Side-chain substitutions in a minibinder against a Micromonospora monooxygenase

The target is an antibiotic biosynthesis monooxygenase from Micromonospora.

Target sequence: MRQTTVIRYTTRPEVADENAKLVEDVFAELAQTRPAGLHYATFRLGDGTEFMHVLVAEEGSTALTDTAAFQRFQEGIRSRCAAPPQFEQATVVGSYGFGDI

Starting binder sequence: QFIMSEEIARALVEALESFMRNPSPGNGRRVREVMREVAKRASPPDRRFVEAFLEEFDGGDEEIERLAKNRFYVNFLLGFFLN

A model of the two together, with the target as the first chain:
Amino acid sequence: MRQTTVIRYTTRPEVADENAKLVEDVFAELAQTRPAGLHYATFRLGDGTEFMHVLVAEEGSTALTDTAAFQRFQEGIRSRCAAPPQFEQATVVGSYGFGDI
Amino acid sequence: QFIMSEEIARALVEALESFMRNPSPGNGRRVREVMREVAKRASPPDRRFVEAFLEEFDGGDEEIERLAKNRFYVNFLLGFFLN
Repeated sequence: MRQTTVIRYTTRPEVADENAKLVEDVFAELAQTRPAGLHYATFRLGDGTEFMHVLVAEEGSTALTDTAAFQRFQEGIRSRCAAPPQFEQATVVGSYGFGDI
Repeated sequence: QFIMSEEIARALVEALESFMRNPSPGNGRRVREVMREVAKRASPPDRRFVEAFLEEFDGGDEEIERLAKNRFYVNFLLGFFLN
């Protein structure tokens, strides 16, 4: 069964660029490893301190969490956040251009 | 900036690792119980973070099982409290 997860958070302004760089490294690694069944995008929003991650994967998938750059992104995430992140499990209502999700 | 005692922080990490390794309702309820203890003892900044995550574990056993199968979510929680 597929799960869709949406995560939103705001960083402290002084570490927003650092957070973005850590995320860029995740996508650089994923471009090389190309794990199957992982659909993942991260958006930098507003004044550049808000981030949104959208993840669609099968239940129990470890594809993203096995990615070393993702583990590095996770280190220090609490101190980079200005407030608690918001997590939502979502249902795909429709999609176009994002692969078979 | 994390002023949670090393003992209670270790207990939370251990509970989350067990839940990730064996995603059962029992292990999920244990995470919830440890989070409640952390919330009682944490400073207001850390308490706010733990209470936000605790809300996710407030459902029944089926909701806990769904959370456990979301490895991204559980790993994000673990990373949040490791460092």

All structures and effects described here come from computed predictions, not from measurements.

The first mutant changes F to A at position 49, in helix 3 of the binder, and is computed to be about neutral. The phenylalanine lies across target residues C81, A83, P84 and P85, whereas alanine reaches only P84. The binder's R48 also loses touch with target P84, and its R66 gives up a hydrogen bond to target Q89. These losses do not explain why the cost is so small. The starting design remains the incumbent, the best design so far.

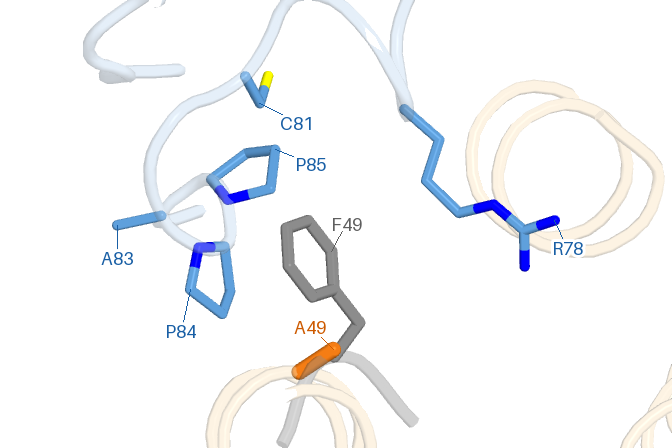
F to A at position 49 beside target C81, A83, P84 and P85, with the old side chain in gray, the new one in orange and target residues in blue. In every panel, a dashed line is a polar contact in that particular model; the text follows the consensus of the predictions, so the two can differ.

Substituting F to M at position 80, in helix 5, is predicted to stabilize the complex. Both side chains rest against target I77, R78 and P85, and a backbone hydrogen bond to R78 is lost, so no new contact accounts for the gain. A flexible, unbranched methionine may simply fit this surface more comfortably than a rigid ring. The mutant becomes the incumbent.

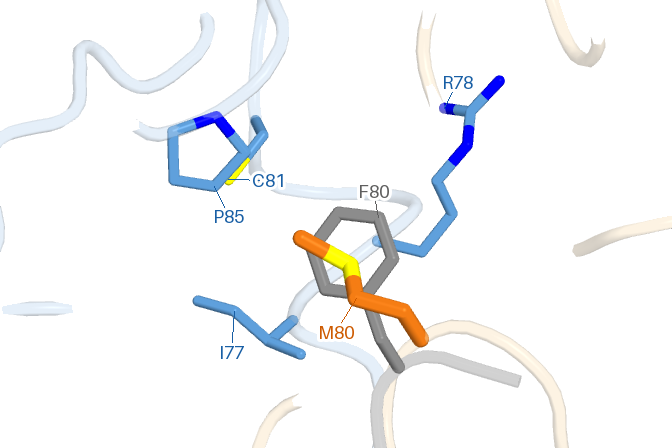
F to M at position 80, with target I77, R78, C81 and P85.

The next mutant combines P to E at position 45 with F to W at position 76, and the pair is computed to be favorable. Position 45, in helix 3, only grazes target R78 with either residue. At position 76, in helix 5, phenylalanine touches target I7, I77 and P85; tryptophan keeps these and adds Y9, F73, Q74 and F87. The larger ring system seems to fill a broad, mostly hydrophobic pocket between the target's strands and helix. It is the likelier source of the gain, although the glutamate may contribute. Both substitutions are carried forward.

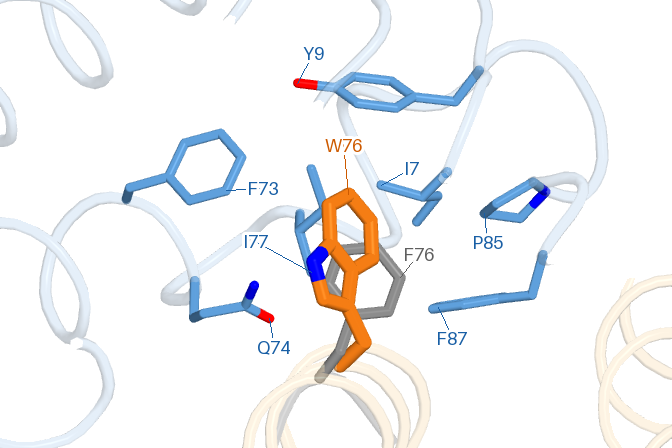
F to W at position 76, with target I7, Y9, F73, Q74, I77, P85 and F87.

Changing F to L at position 72 and G to A at position 79, both in helix 5, leaves the predicted stability essentially unchanged. Leucine retains the phenylalanine's contacts with target T5, I7, L55 and F70 but falls short of L64. Alanine settles against target Q74, which glycine only brushes. The two effects may each be small, or they may cancel. Neither substitution is kept.

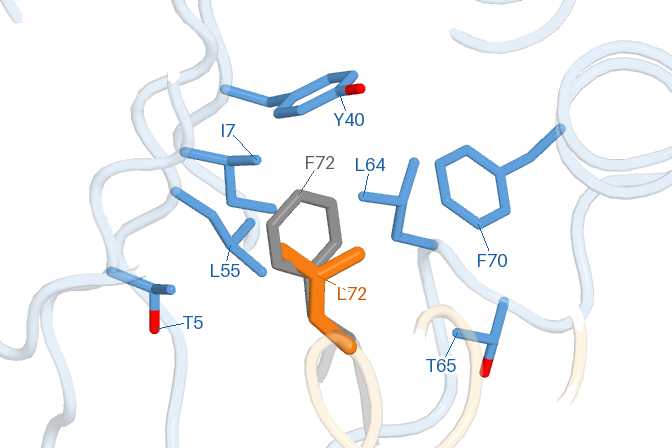
F to L at position 72, with target T5, I7, L55, L64 and F70.

A mutant with F to Q at position 49 and F to I at position 53 is predicted to destabilize the complex severely. In the incumbent, these helix 3 rings cover target R78, C81, the stretch from A83 to P85, and F87. The mutant cannot be placed reliably on the target, so its contacts are unknown. Since alanine was tolerated at position 49 in the starting design, the trouble may lie in the polar glutamine, the change at position 53, or the loss of both rings together. The incumbent stands.

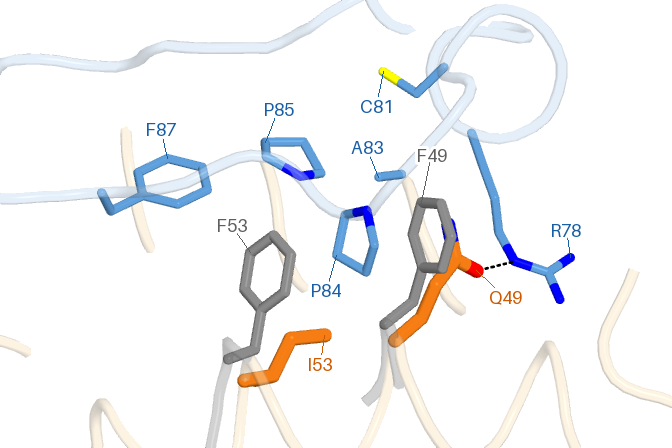
F to Q at position 49 and F to I at position 53, with target R78, C81, A83 to P85, and F87.

For N to S at position 75, in helix 5, the computed effect is negligible. Asparagine leans on target T65, while the shorter serine forms a hydrogen bond to target Q74. Meanwhile the binder's F53 and W76 both lose contact with target F87. This looks like an even exchange, and the serine is not adopted here.

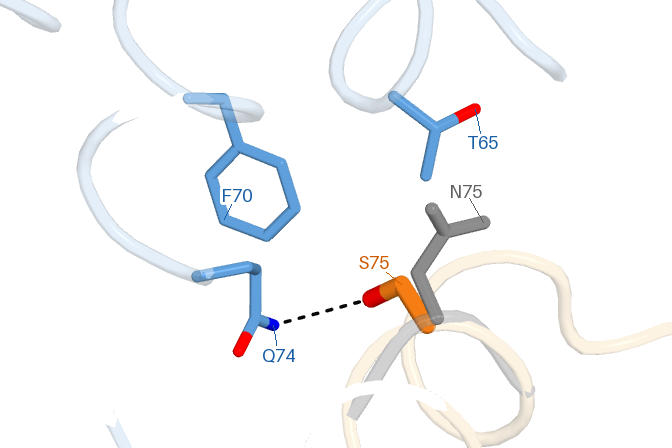
N to S at position 75, with target T65, F70 and Q74.

Taken together, K to T at position 69, W to H at position 76 and M to Y at position 80 are computed to be highly unfavorable. No dependable binding arrangement emerges. The lysine, in helix 4, had formed a salt bridge with target E59, which threonine cannot do. Histidine is smaller and more polar than the tryptophan that filled the hydrophobic pocket, and tyrosine returns a rigid ring to the site by target I77 and P85. Any of these could be responsible, and all are discarded.

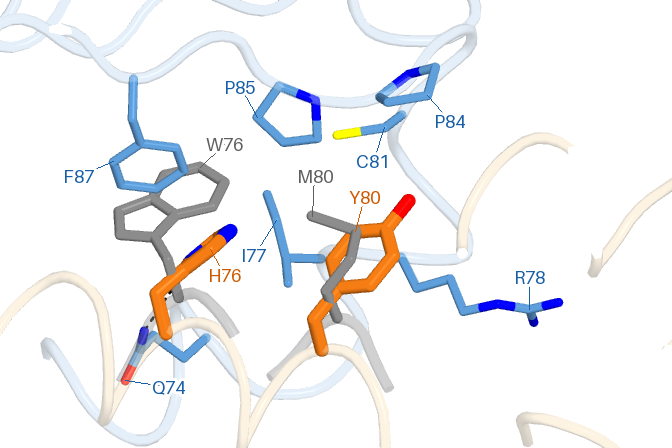
W to H at position 76 and M to Y at position 80, with target Q74, I77, R78, P85 and F87.

The complex is predicted to be stabilized by the combination of F to I at position 2, K to R at position 69 and N to S at position 75. Position 2, in a loop, makes only glancing contact with target R78 before and after. Arginine keeps the contact with target E59 and the backbone hydrogen bond to target G60, but not the salt bridge. Serine again trades target T65 for a hydrogen bond to Q74. The serine alone was neutral, so the gain presumably involves the other substitutions, though the contacts do not show how. This mutant is the new incumbent.

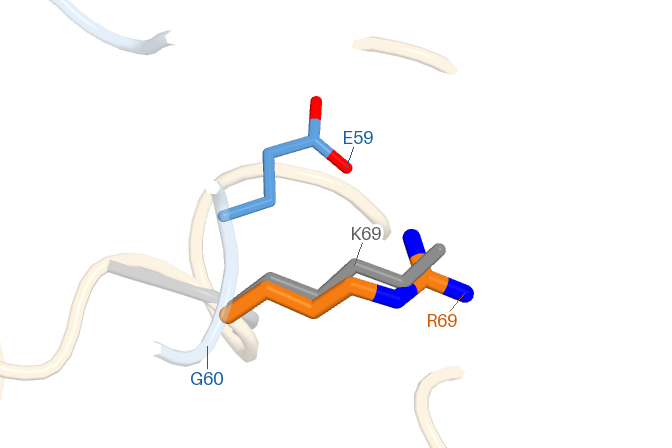
K to R at position 69, with target E59 and G60.

Pairing R to K at position 71 with G to V at position 79 is computed to be strongly unfavorable. Lysine, in helix 5, preserves the contacts with target G60 and S61 and adds T62. Valine presses against target Q74, where glycine leaves room. At the same time, the binder's W76 loses Q74 and its F72 loses target Y40. A branched side chain at position 79 may wedge the helix away from the target, although the lysine cannot be cleared of blame. The pair is dropped.

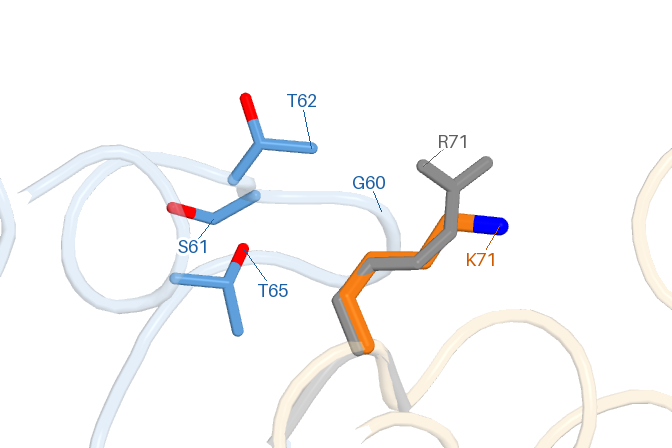
R to K at position 71, with target G60, S61 and T62.

Another mutant carries R to K at position 41, F to L at position 72 and L to I at position 77, and it is predicted to destabilize the complex greatly. Positions 41 and 77 have no lasting contact with the target in either form. Leucine at position 72 gives up target Y40 and L64, and the binder's N70 slips away from target Q3. An underfilled pocket is a plausible cause, but leucine was tolerated in an earlier mutant, so the other substitutions or the changed background probably matter too. The incumbent is retained.

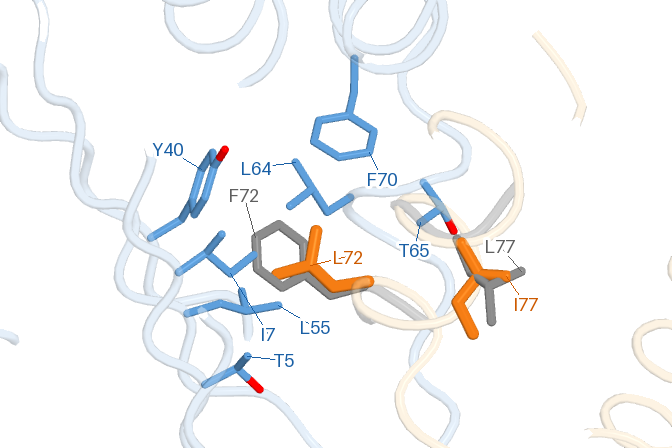
F to L at position 72 and L to I at position 77, with target T5, I7, Y40, L55, L64 and F70.

Little computed difference follows from R to N at position 48 together with R to L at position 71. In helix 3, asparagine only skims target P84, against which arginine had rested. Leucine at position 71 keeps target G60 and exchanges S61 for T62, while the binder's F72 gains target H53. Neither arginine's charge appears essential, which is reasonable because neither forms a salt bridge with the target. The incumbent does not change.

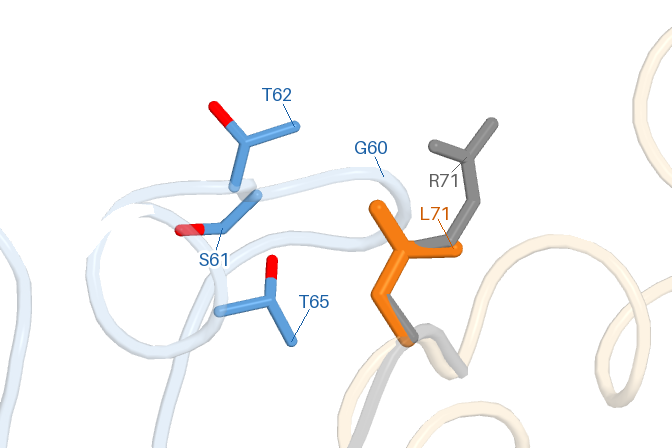
R to L at position 71, with target G60, S61 and T62.

With E to K at position 45 and S to A at position 75, the mutant is computed to be much less favorable. Lysine loses the glutamate's faint contact with target R78, and a positive charge may be unwelcome near that arginine. Alanine touches target F70 but has no hydroxyl group, and the hydrogen bond to target Q74 disappears. Both explanations are chemically sensible, and this mutant cannot separate them. It is set aside.

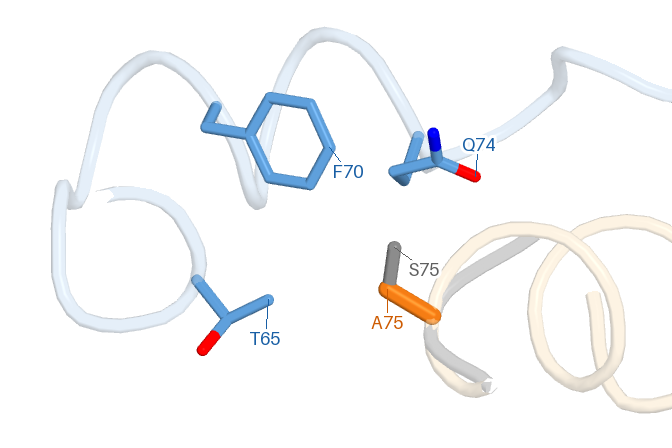
S to A at position 75, with target T65, F70 and Q74.

Substituting S to N at position 43 and Y to I at position 73 is predicted to cause a large destabilization. Position 43 lies in a loop and makes no consistent contact with the target. At position 73, in helix 5, isoleucine still meets target F87 and also reaches T5, so lost contacts do not explain the result. A flat ring may suit F87 better than a branched side chain, or the asparagine may disturb the binder's own fold. Neither is carried forward.

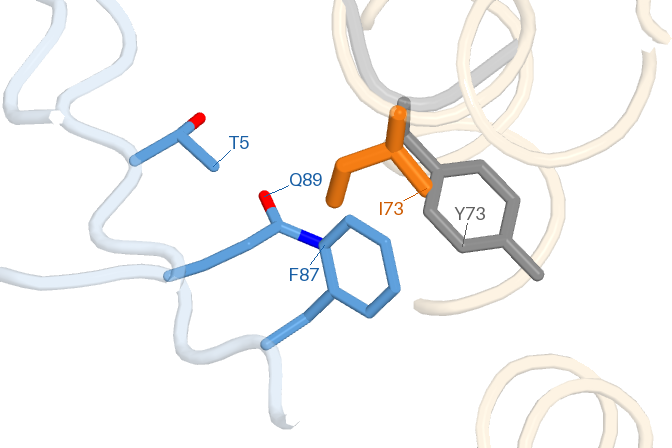
Y to I at position 73, with target T5, F87 and Q89.

The combination of L to I at position 77 and G to A at position 79 is computed to be unfavorable. Position 77 again stays clear of the target, while the alanine methyl group meets target Q74. The binder's W76 loses both Q74 and F87 of the target, and its F53 also loses F87. The helix appears to sit less snugly, and the incumbent is kept.

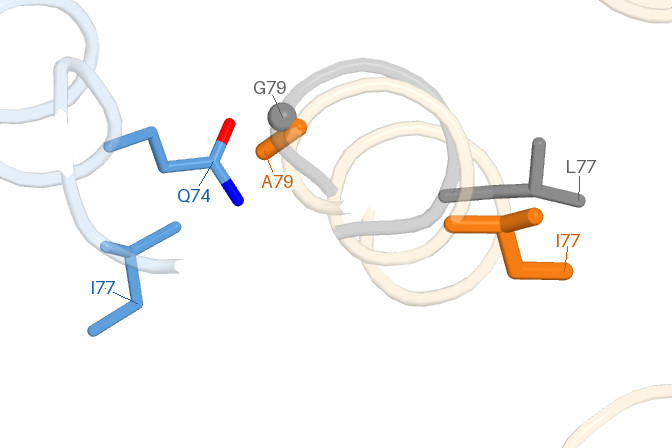
G to A at position 79 and L to I at position 77, with target Q74 and I77.

On its own, G to A at position 79 is predicted to destabilize the complex. Alanine again contacts target Q74, and the binder's W76 again loses it. This substitution is therefore enough to produce a loss like that of the previous mutant. The helix probably passes so close to the target that even a methyl group competes with the tryptophan's fit. The earlier neutral result, with leucine at position 72, suggests that the cost depends on the surrounding sequence. Glycine stays.

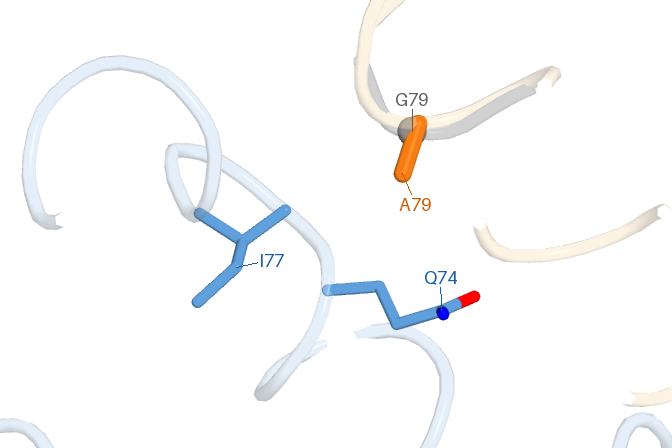
G to A at position 79, with target Q74 and I77.

Three substitutions in helix 3, F to P at position 49, A to P at position 52 and E to N at position 56, are together computed to be very unfavorable. Proline at position 49 keeps only target R78, abandoning C81 and A83 to P85. Proline at position 52 meets target P84, and position 56 remains at the fringe of target F87. The binder's L67 gains F87 and its F81 gains a backbone hydrogen bond to target R78, but its W76 loses target Q74 and F87. Proline lacks the amide hydrogen that a helix needs, so a distorted helix may be shifting the whole interface. The mutant is rejected.

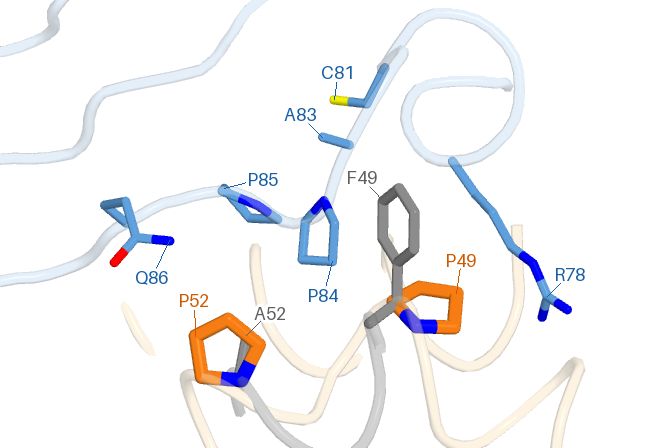
F to P at position 49 and A to P at position 52, with target R78, C81 and A83 to P85.

Severe destabilization is predicted for F to H at position 49 with F to L at position 53. The original rings cover the target from C81 to F87, and without them the binder finds no well-defined position. Histidine keeps a ring and leucine stays hydrophobic, yet together they do not suffice. As with the glutamine and isoleucine pair, this proline-rich surface seems poorly served by a polar residue alongside an aliphatic one. Both phenylalanines remain.

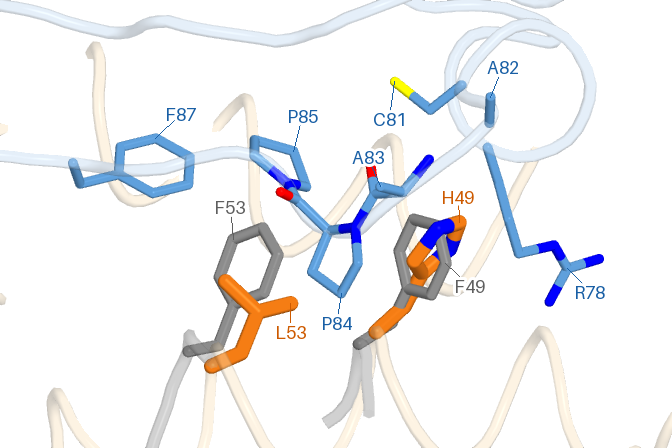
F to H at position 49 and F to L at position 53, with target C81, A83 to P85, and F87.

The single substitution S to R at position 75 is computed to be strongly unfavorable. Arginine spreads over target T65, F70 and Q74 but loses the serine's hydrogen bond to Q74. Because the modest-sized, uncharged asparagine was tolerated here, the likely problem is bulk or charge in a confined space. Touching more of the target need not mean fitting it better, and serine is retained.

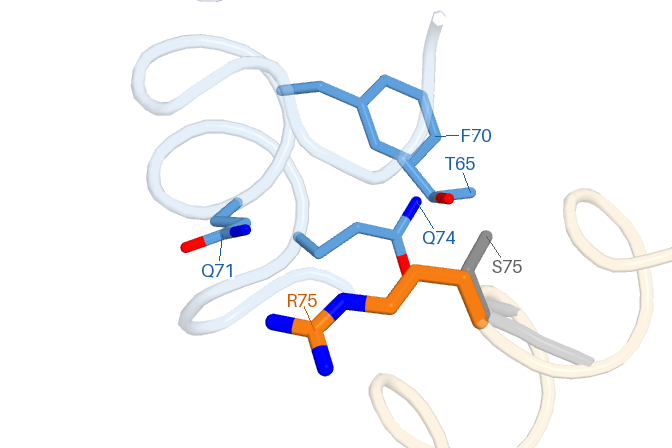
S to R at position 75, with target T65, F70 and Q74.

A mutant with M to L at position 35, I to V at position 64 and F to L at position 72 is predicted to destabilize the complex. Positions 35 and 64, in helices 2 and 4, form no persistent target contacts, though they could affect the binder's internal packing. Leucine at position 72 once more fails to reach target Y40 and L64, and the binder's S75 loses its hydrogen bond to target Q74. The recurring gap suggests that phenylalanine suits this pocket better, although leucine is never tested alone. The incumbent holds.

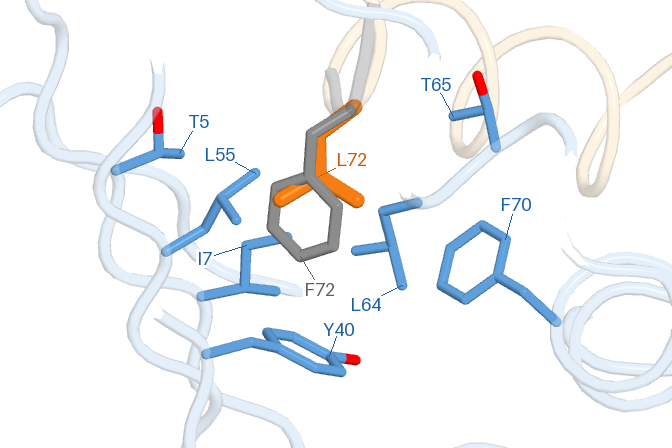
F to L at position 72, with target T5, I7, Y40, L55, L64 and F70.

The best design overall is thus the incumbent carrying F to I at position 2, P to E at 45, K to R at 69, N to S at 75, F to W at 76 and F to M at 80. It is computed to be far more favorable than the starting design, and its interface is predicted with confidence.

Final binder sequence: QIIMSEEIARALVEALESFMRNPSPGNGRRVREVMREVAKRASPEDRRFVEAFLEEFDGGDEEIERLARNRFYVSWLLGMFLN

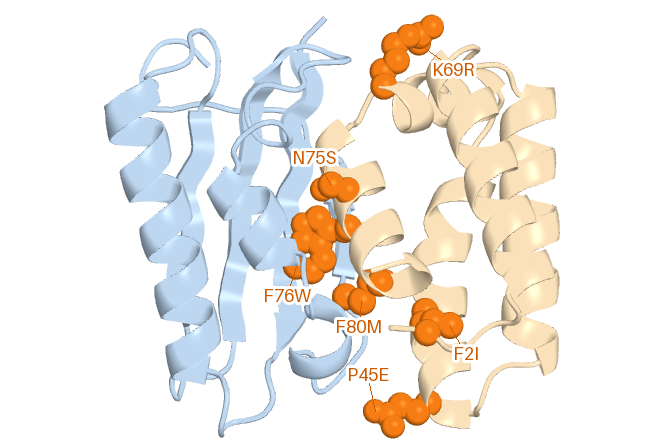
The whole final complex, with the target in pale blue, the binder in pale orange and the side chains that differ from the start as orange spheres.

Against this target, the predictions favor a binder whose helix 5 presents large hydrophobic side chains. Phenylalanine at position 72 occupies the pocket lined by target I7, Y40, L55, L64 and F70. Tryptophan at position 76 spans target I7, Y9, F73, I77 and F87, and flexible methionine at position 80 lies against target I77, R78 and P85. Between these anchors, small residues are preferred: glycine at position 79, and a compact polar residue such as serine at position 75, next to target Q74.

The predictions also favor keeping the phenylalanines at positions 49 and 53 over the target's P84, P85 and F87, and, less certainly, tyrosine at position 73. Polar contacts complete the rim, with the binder's D46 forming a salt bridge to target R78, its N70 hydrogen bonding to target T5 and Q89, and its R69 backbone pairing with target G60. Positions 48 and 71 appear more forgiving. The changes to avoid are a side chain at position 79, arginine at position 75 and replacing both helix 3 rings at once. Prolines in the middle of that helix, smaller residues at positions 72 and 76, and a positive charge at position 45 are also suspect, though each was tested only alongside other substitutions.